A binder for this site on Neisseria 5-carboxymethyl-2-hydroxymuconate isomerase must cover helices rich in glutamates and other polar side chains, together with a short glycine-leucine loop. The chemical problem is to recover the cost of stripping water from such a surface. All structures and effects here are predictions, and no binding measurements contribute.

Target sequence: MPHLTVEYGGVEMPQEALPELHQTLLNSGLFEEYDLKIRLCRYEQADYLVGGSKQAFAHLTLRLLEGRSESAQAELSRALAETVQKLTAQAPSIQISVDLCDMVRATYTKTHR

Starting antibody Fv: VH: EVKLLESGPGLVQPSQTLSLTCTVSGFSLTGSIVSWVRQPPGKGLEWIAAIKVLGGTKYNSALKSRLSINRDTSKSQVFLKMNSLQTEDTAIYFCTRLDTRTYVTYWGPGTMVTVSS VL: DIQMTQSPPSLSASLGDKVTITCQASQDVYKFLAWYQQKPGKAPRQLIRYTSDLSLGTPSRFSGSGSGRDFSFSISNVASEDIASYYCLQYYRPQTFGAGTKLEIK

Modelled complex:
Amino acid sequence: MPHLTVEYGGVEMPQEALPELHQTLLNSGLFEEYDLKIRLCRYEQADYLVGGSKQAFAHLTLRLLEGRSESAQAELSRALAETVQKLTAQAPSIQISVDLCDMVRATYTKTHR
Amino acid sequence: EVKLLESGPGLVQPSQTLSLTCTVSGFSLTGSIVSWVRQPPGKGLEWIAAIKVLGGTKYNSALKSRLSINRDTSKSQVFLKMNSLQTEDTAIYFCTRLDTRTYVTYWGPGTMVTVSS
Amino acid sequence: DIQMTQSPPSLSASLGDKVTITCQASQDVYKFLAWYQQKPGKAPRQLIRYTSDLSLGTPSRFSGSGSGRDFSFSISNVASEDIASYYCLQYYRPQTFGAGTKLEIK
């Protein structure tokens, strides 16, 4: 059920990015591993602006089912941001943001074959 | 600075319930994974259970039916209960802390638990 | 779930030798592997985390390498204070120790 999307530009993600993000979610204790879905979405220089320029950025959106406390979500948001800070330490300047979005149980549907 | 200290009953009889407490200082429980690890005399290390950053629990699959791990973050304590003790449960029991940012681990000194009639 | 096969179960070395211990995971653990030293009567001490990162106070003669399923730990220039048991630990999910390797000095 949780979906993590990482939109980024102006920086390269190292090959350990996905396992590190996966581990951050697992370490929270909020999710079963089977349910974790993570994807990286890279934007080319021509396709983004940050503050009117090409400063590096990474924006994380985690969509998860409702019912977790604000304090738990705030801690997870901070943990994800710290993971991205570590993964992008080679970038001299980068803006990193994380947003957690509750999904409504009544309108969430998951099927599996 | 970072300290963990286990406390427990020492000697218990078979079929009783083990209750262990790990008291921690120098870090927040909500920023770490705390585990219990045991070591029978002369044998290797066996991971037993963990309580994760936001309170989720995981158990060693061979032991899970007998285990319960809980915490009280306001008292900086982690608790382990193990039901239906047998002599094979005789071991030193350690609590450990894994810092999820640095992957550094800290260990308590351990507490000996002997299961014997 | 994830099994760790550690080899050898024991080693006998002379002072100044290089020794190598291996661990194989039954599943991919990426780089989430640590190495611990345990001296008799003491709690284990972390020597290496994240496959190859030396923990604070670990002498540089200790090293780790590998990824995925196959990992190695080496001690160069073995010293008398290295007499101990050594364990690998995967911590990708949840945690699994290798069976251990006892190092003795001839």
């Amino acid at each position: 059920m949780p979906h993590l999307t990482v939109e980024y530009g102006g920086v390269e993600m190292p090959q350990e990015a996905l396992p590190e993000l996966h581990q951050t979610l697992l370490n929270s204790g909020l999710f079963e591993e089977y349910d974790l879905k993570i994807r990286l979405c890279r934007y080319e220089q021509a396709d983004y602006l940050v503050g009117g320029s090409k400063q590096a950025f990474a924006h994380l959106t985690l969509r998860l089912l409702e019912g977790r406390s604000e304090s738990a979500q705030a801690e997870l948001s901070r943990a994800l941001a710290e993971t991205v800070q570590k993964l992008t330490a080679q970038a001299p300047s980068i803006q990193i943001s994380v947003d957690l979005c509750d999904m409504v149980r009544a309108t969430y549907t998951k099927t599996h074959r | 600075e970072v300290k963990l200290l286990e406390s427990g009953p020492g000697l218990v009889q078979p079929s009783q319930t083990l209750s262990l407490t790990c008291t921690v200082s120098g870090f927040s429980l909500t920023g770490s994974i705390v585990s219990w690890v045991r070591q029978p005399p002369g044998k290797g290390l066996e991971w037993i259970a963990a309580i994760k950053v936001l309170g989720g629990t995981k158990y060693n699959s061979a032991l899970k039916s007998r285990l319960s791990i809980n915490r009280d973050t306001s008292k900086s304590q982690v608790f382990l209960k193990m039901n239906s003790l047998q002599t094979e449960d005789t071991a030193i029991y350690f609590c450990t802390r894994l810092d999820t940012r640095t992957y550094v681990t800290y260990w308590g000194p351990g507490t000996m638990v002997t299961v014997s009639s | 779930d994830i099994q760790m096969t550690q080899s050898p179960p024991s080693l006998s070395a002379s002072l100044g030798d290089k020794v190598t211990i291996t661990c194989q995971a039954s599943q991919d653990v990426y780089k989430f592997l640590a190495w611990y030293q345990q001296k008799p009567g003491k709690a284990p001490r972390q020597l290496i985390r994240y496959t190859s990162d030396l923990s604070l106070g670990t002498p540089s003669r200790f090293s780790g390498s590998g990824s995925g399923r196959d990992f190695s730990f080496s001690i160069s220039n073995v010293a008398s204070e290295d007499i101990a048991s050594y364990y690998c630990l995967q911590y990708y999910r949840p945690q699994t120790f290798g069976a251990g390797t006892k190092l003795e000095i001839k």

Residues are numbered sequentially along each chain, not by an antibody convention. Each variant is compared with its parent, the best design up to that point.

After heavy-chain K52L, the predicted affinity for the target is higher. This CDR-H2 lysine hydrogen-bonds to the backbone of target L26 and lies against N27 and G29, whereas leucine touches only G29. Heavy-chain R101 gains a backbone hydrogen bond to target K86 and light-chain Y92 settles against target Q23, while heavy-chain K58 loses its salt bridge to target E32. Leucine may cover the uncharged loop without the cost of burying a charge. The edit is carried forward.

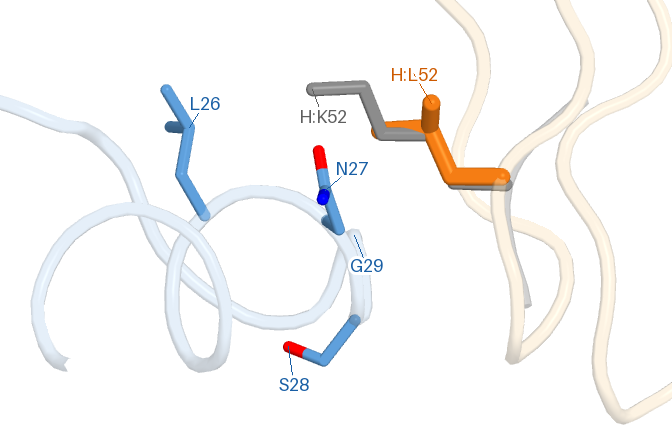
Heavy-chain K52L beside target L26, N27, S28 and G29, with the old side chain gray, the new one orange and target residues blue. Throughout, dashed lines are the polar contacts of just the one model drawn; some don't hold up in repeat predictions, and the text doesn't count them.

Model output for heavy-chain V53L+R101S with light-chain D53T+Y91F indicates essentially unaltered binding. Heavy-chain L53 adds contact with target S28, and S101 hydrogen-bonds to target E82, but heavy-chain T100 leaves target N27. Light-chain F91 loses the backbone hydrogen bond to target Q23, and light-chain position 53 makes no lasting contact either way. Gains and losses may cancel, and the parent stays.

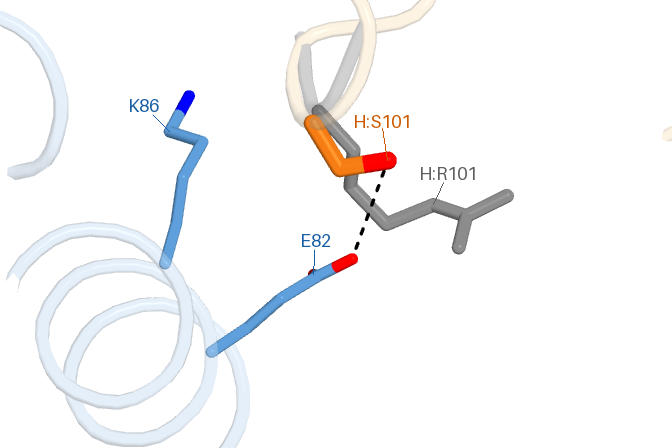
Heavy-chain R101S with target E82 and K86.

Per the model, heavy-chain V53S with light-chain Y92F probably enhances recognition of the target. Serine keeps the backbone-to-backbone hydrogen bond with target N27 and replaces valine's packing with a further bond to that backbone. In CDR-L3, phenylalanine gives up the hydrogen bond to target H22 but still rests against H22 and Q23, suggesting that the ring matters more than its hydroxyl. Neither edit is isolated, and both are kept.

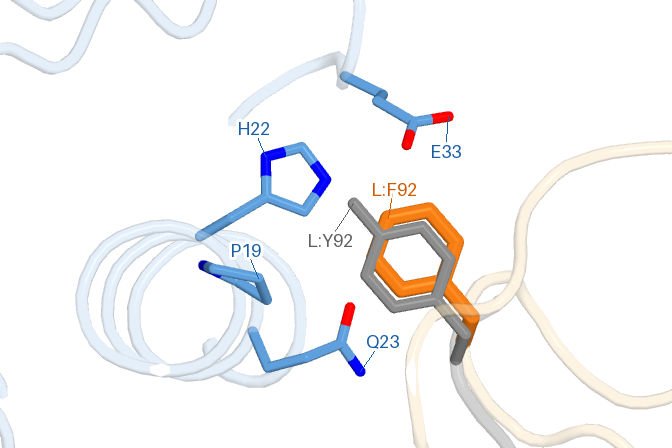
Light-chain Y92F with target P19, H22, Q23 and E33.

Heavy-chain T30S+I33V+T100V+R101I is likely, relative to the parent, beneficial for binding. In CDR-H1, S30 sits more closely against target E75, and V33 preserves contact with target N27. In CDR-H3, V100 also stays against N27, while I101 adds packing with target E82 and retains the backbone bond to K86. Nonpolar side chains may be cheaper to bury here, although the credit cannot be divided. This variant becomes the parent.

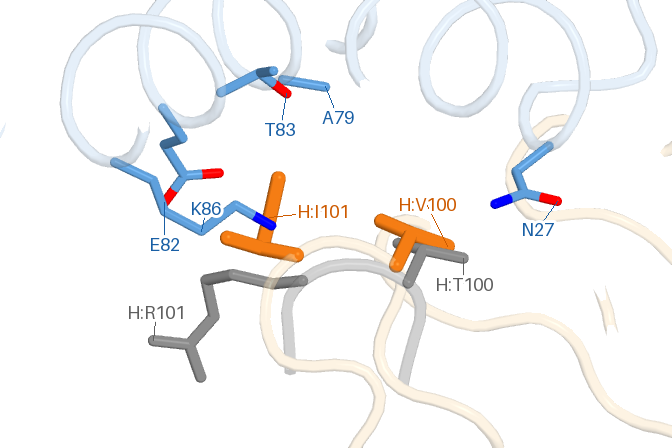
Heavy-chain R101I+T100V with target N27, A79, E82, T83 and K86.

After heavy-chain G56I+Y103I, the predicted affinity is far lower, and the model cannot place the antibody reliably. In the parent, G56 grazes target S28 and G29, and Y103 lies against target E20 and hydrogen-bonds to it. Isoleucine could crowd the loop at the first position and offers no hydroxyl at the second. Either might be responsible, and neither is kept.

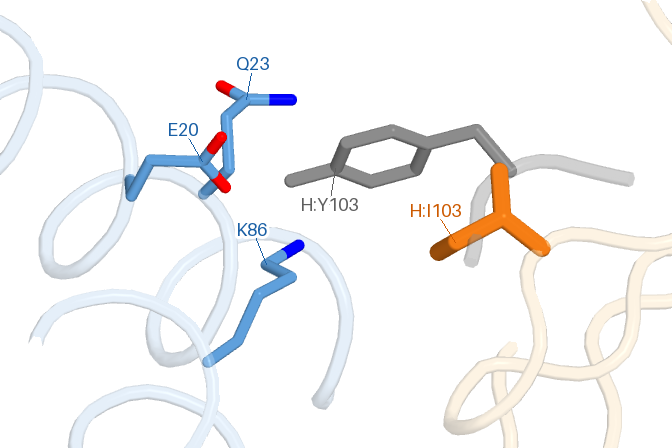
Heavy-chain Y103I, overlaid on the parent's pose, with target E20, Q23 and K86.

Model output for heavy-chain V104E shows binding essentially unchanged. Neither side chain at this CDR-H3 position makes a persistent contact with the target, which probably explains why the added charge is tolerated. The parent is retained.

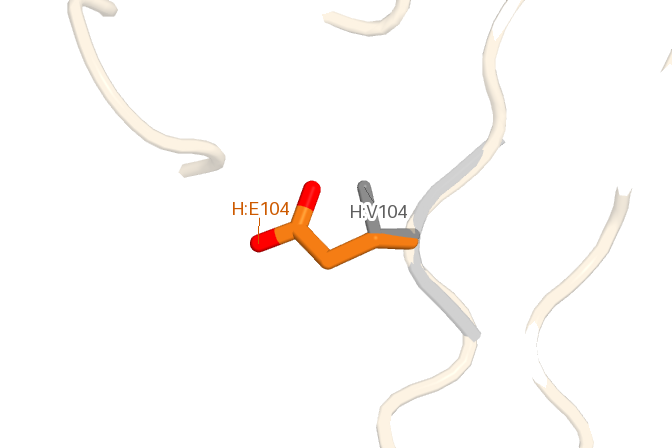
Heavy-chain V104E, with no target residue near enough to draw.

Per the model, heavy-chain L54Y with light-chain F92W probably impairs recognition severely. L54 in CDR-H2 nestles against target S28, L30 and E75; tyrosine keeps the backbone bond to S28 but trades packing there for A72. Tryptophan extends to target P19. Meanwhile heavy-chain S30 leaves target E75, and light-chain Y91 loses its bond to target Q23. The larger rings may displace their neighbours, and both are discarded.

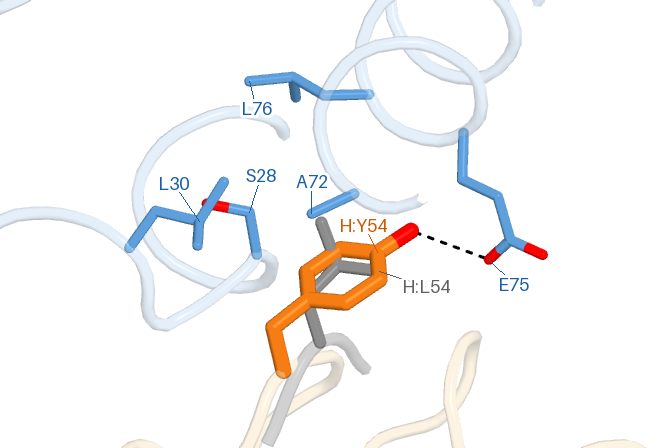
Heavy-chain L54Y with target S28, L30, A72, E75 and L76.

Heavy-chain L54F is likely, relative to the parent, highly detrimental to binding. No dependable pose emerges, so the new contacts are unknown. Since this edit stands alone and preserves hydrophobicity, shape is the likely issue: the space between target S28, L30 and E75 seems to suit branched leucine better than a flat ring. Leucine stays.

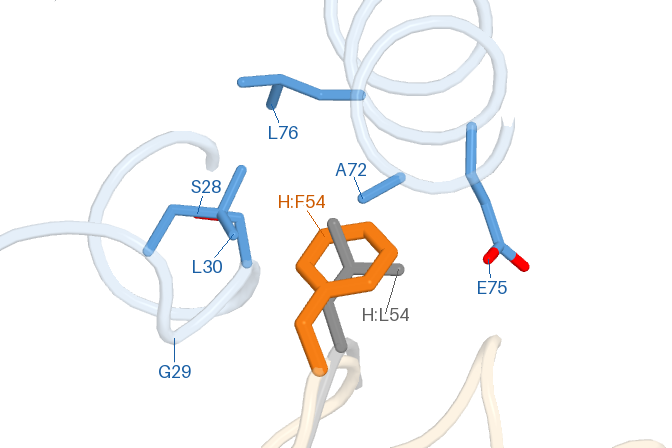
Heavy-chain L54F with target S28, G29, L30, A72, E75 and L76.

After heavy-chain L54R+G56P with light-chain Y30F+Y50F, the computed affinity falls sharply and the binding mode is uncertain. Arginine brings length and charge to the position beside target L30, and proline restricts the CDR-H2 backbone. Light-chain Y30 normally rests against target P19, while Y50 supplies a hydrogen bond to target E20 that phenylalanine cannot make. The causes are inseparable, and the parent stands.

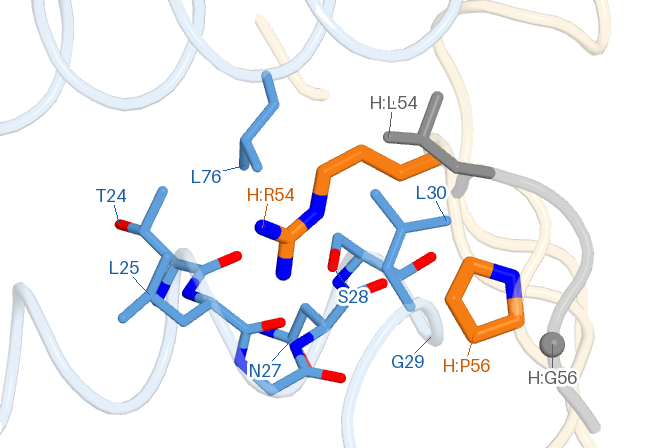
Heavy-chain L54R+G56P, overlaid on the parent's pose, with target residues T24 through L30 and L76.

Model output for heavy-chain L52H with light-chain F92T indicates greatly impaired binding. Histidine hydrogen-bonds to the backbone of target L26 and N27, much as the original lysine did with L26. Threonine keeps the backbone bond to target Q23 but loses the ring's packing against H22 and Q23. The salt bridge from heavy-chain K58 to target E32 returns, and that from light-chain K31 to target E16 disappears. The new polar contacts apparently fail to compensate, and neither edit is adopted.

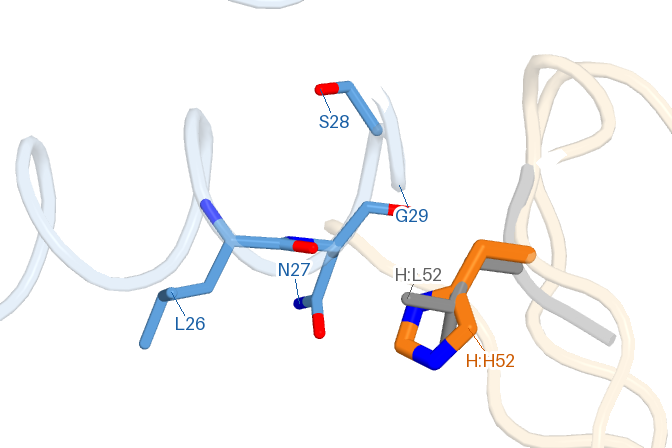
Heavy-chain L52H with target L26, N27, S28 and G29.

Per the model, light-chain Y91F probably leaves recognition intact. The backbone hydrogen bond from this CDR-L3 residue to target Q23 fades to a marginal contact, and heavy-chain Y103 disengages from target E20. The contacts do not explain why these losses cost so little. The parent keeps tyrosine.

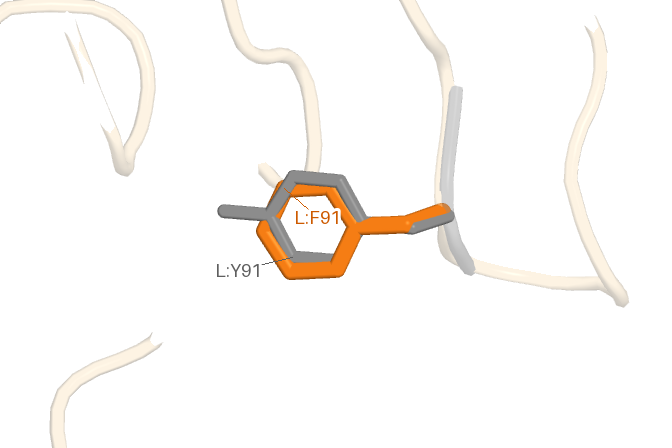
Light-chain Y91F, with no target residue close enough to show.

Heavy-chain L52D+V100T with light-chain Y91E+R93V is likely to be very harmful to binding relative to the parent. The model finds no convincing arrangement of the complex. The edits put carboxylates near target G29 and Q23, restore a hydroxyl beside N27, and remove the arginine that pairs with target E33. Added negative charge facing an acidic surface is a plausible cause. None of the edits is kept.

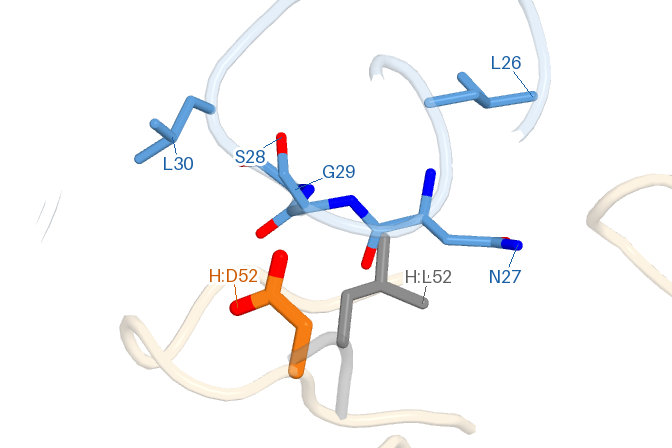
Heavy-chain L52D, overlaid on the parent's pose, with target residues L26 through L30.

After heavy-chain L52A+G56S+V100I with light-chain R93E, the expected affinity is much lower, again without a trustworthy pose. Alanine offers less cover for target G29, while serine and isoleucine add bulk near target S28 and N27, respectively. Glutamate would turn the salt bridge with target E33 into a repulsion, though its share of the loss is unknown. The parent is unchanged.

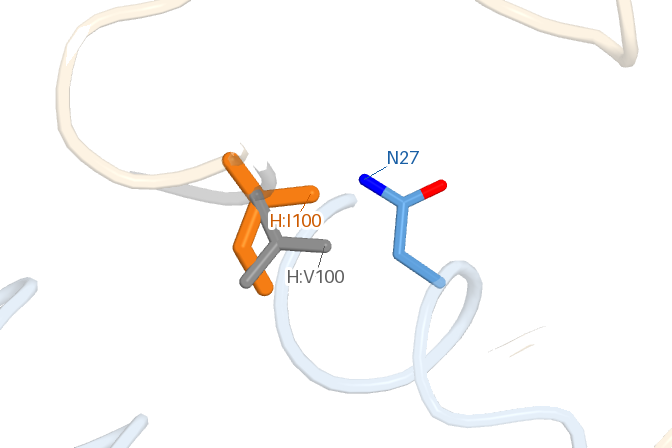
Heavy-chain V100I, overlaid on the parent's pose, with target N27.

Model output for light-chain F92L points to severely weakened binding, with the antibody's placement unresolved. The parent's phenylalanine lies against target H22 and Q23, and hydrophobicity alone evidently does not replace it. A flat ring of about this size seems to be needed, consistent with the earlier threonine and tryptophan variants, although those carry other edits. Phenylalanine is retained.

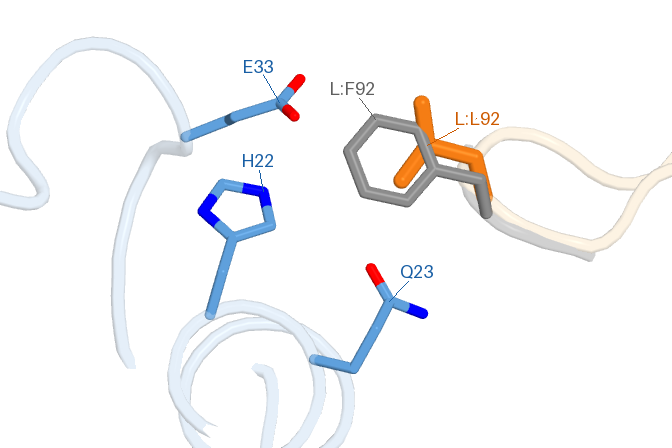
Light-chain F92L, overlaid on the parent's pose, with target H22, Q23 and E33.

Per the model, the heavy-chain reversion I101R probably impairs recognition. Arginine keeps the packing with target E82 and the backbone bond to K86, and even forms a salt bridge with E82, while heavy-chain S30 loses contact with target E75. The ion pair may not repay the desolvation of arginine near target R78 and K86. This isolates a predicted benefit of isoleucine, which stays.

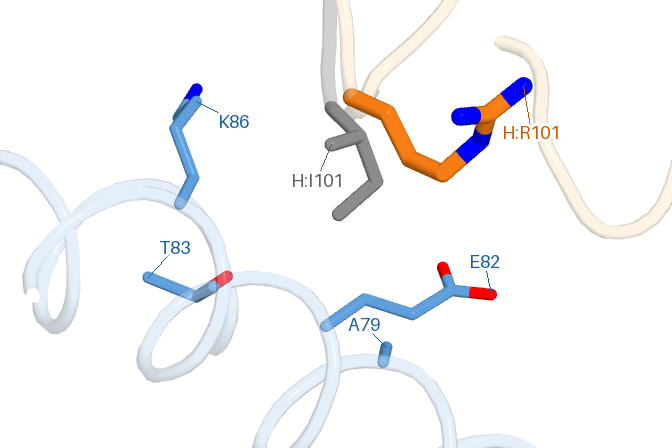
Heavy-chain I101R with target A79, E82, T83 and K86.

Light-chain Y30F is likely, relative to the parent, neutral for binding. Both rings at this CDR-L1 position rest against target P19, so the hydroxyl appears dispensable. The edit is not carried forward.

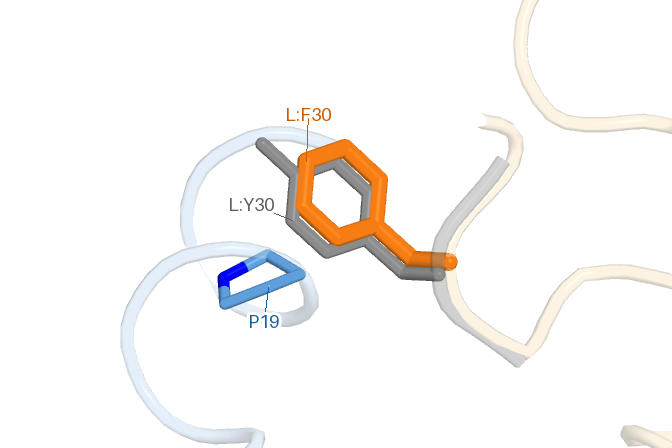
Light-chain Y30F with target P19.

The best design overall carries heavy-chain T30S+I33V+K52L+V53S+T100V+R101I and light-chain Y92F. It is predicted to bind far better than the starting antibody, and its interface is modelled with confidence.

Final sequence: VH: EVKLLESGPGLVQPSQTLSLTCTVSGFSLSGSVVSWVRQPPGKGLEWIAAILSLGGTKYNSALKSRLSINRDTSKSQVFLKMNSLQTEDTAIYFCTRLDVITYVTYWGPGTMVTVSS VL: DIQMTQSPPSLSASLGDKVTITCQASQDVYKFLAWYQQKPGKAPRQLIRYTSDLSLGTPSRFSGSGSGRDFSFSISNVASEDIASYYCLQYFRPQTFGAGTKLEIK

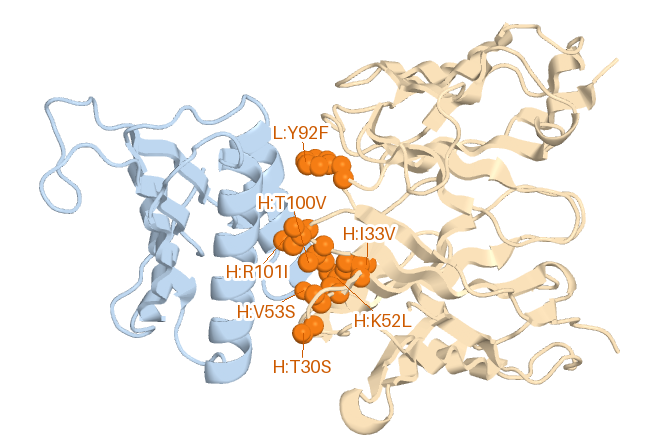
The final complex, with the target pale blue, the binder pale orange and side chains that differ from the start as orange spheres.

For this target, the predictions favor closely fitting, mostly nonpolar side chains supported by backbone hydrogen bonds. The clearest preferences are heavy-chain L52 over target G29, heavy-chain L54 between target S28, L30 and E75, heavy-chain I101 against target E82, and light-chain F92 against target H22 and Q23. Heavy-chain S53, V33 and V100 surround target N27, and heavy-chain S30 meets target E75, though their individual contributions are not isolated.

The favored design also has light-chain aromatic rings over target P19 and E20, and pairs light-chain K31, Y50 and R93 with target E16, E20 and E33, respectively. Heavy-chain position 104 tolerates glutamate, and light-chain positions 30 and 91 tolerate phenylalanine. The predictions argue against a ring at heavy-chain position 54, loss of the ring at light-chain position 92, and a return to the basic residues at heavy-chain positions 52 and 101. On evidence from combined edits only, they also discourage replacing heavy-chain G56 or adding acidic residues within the interface.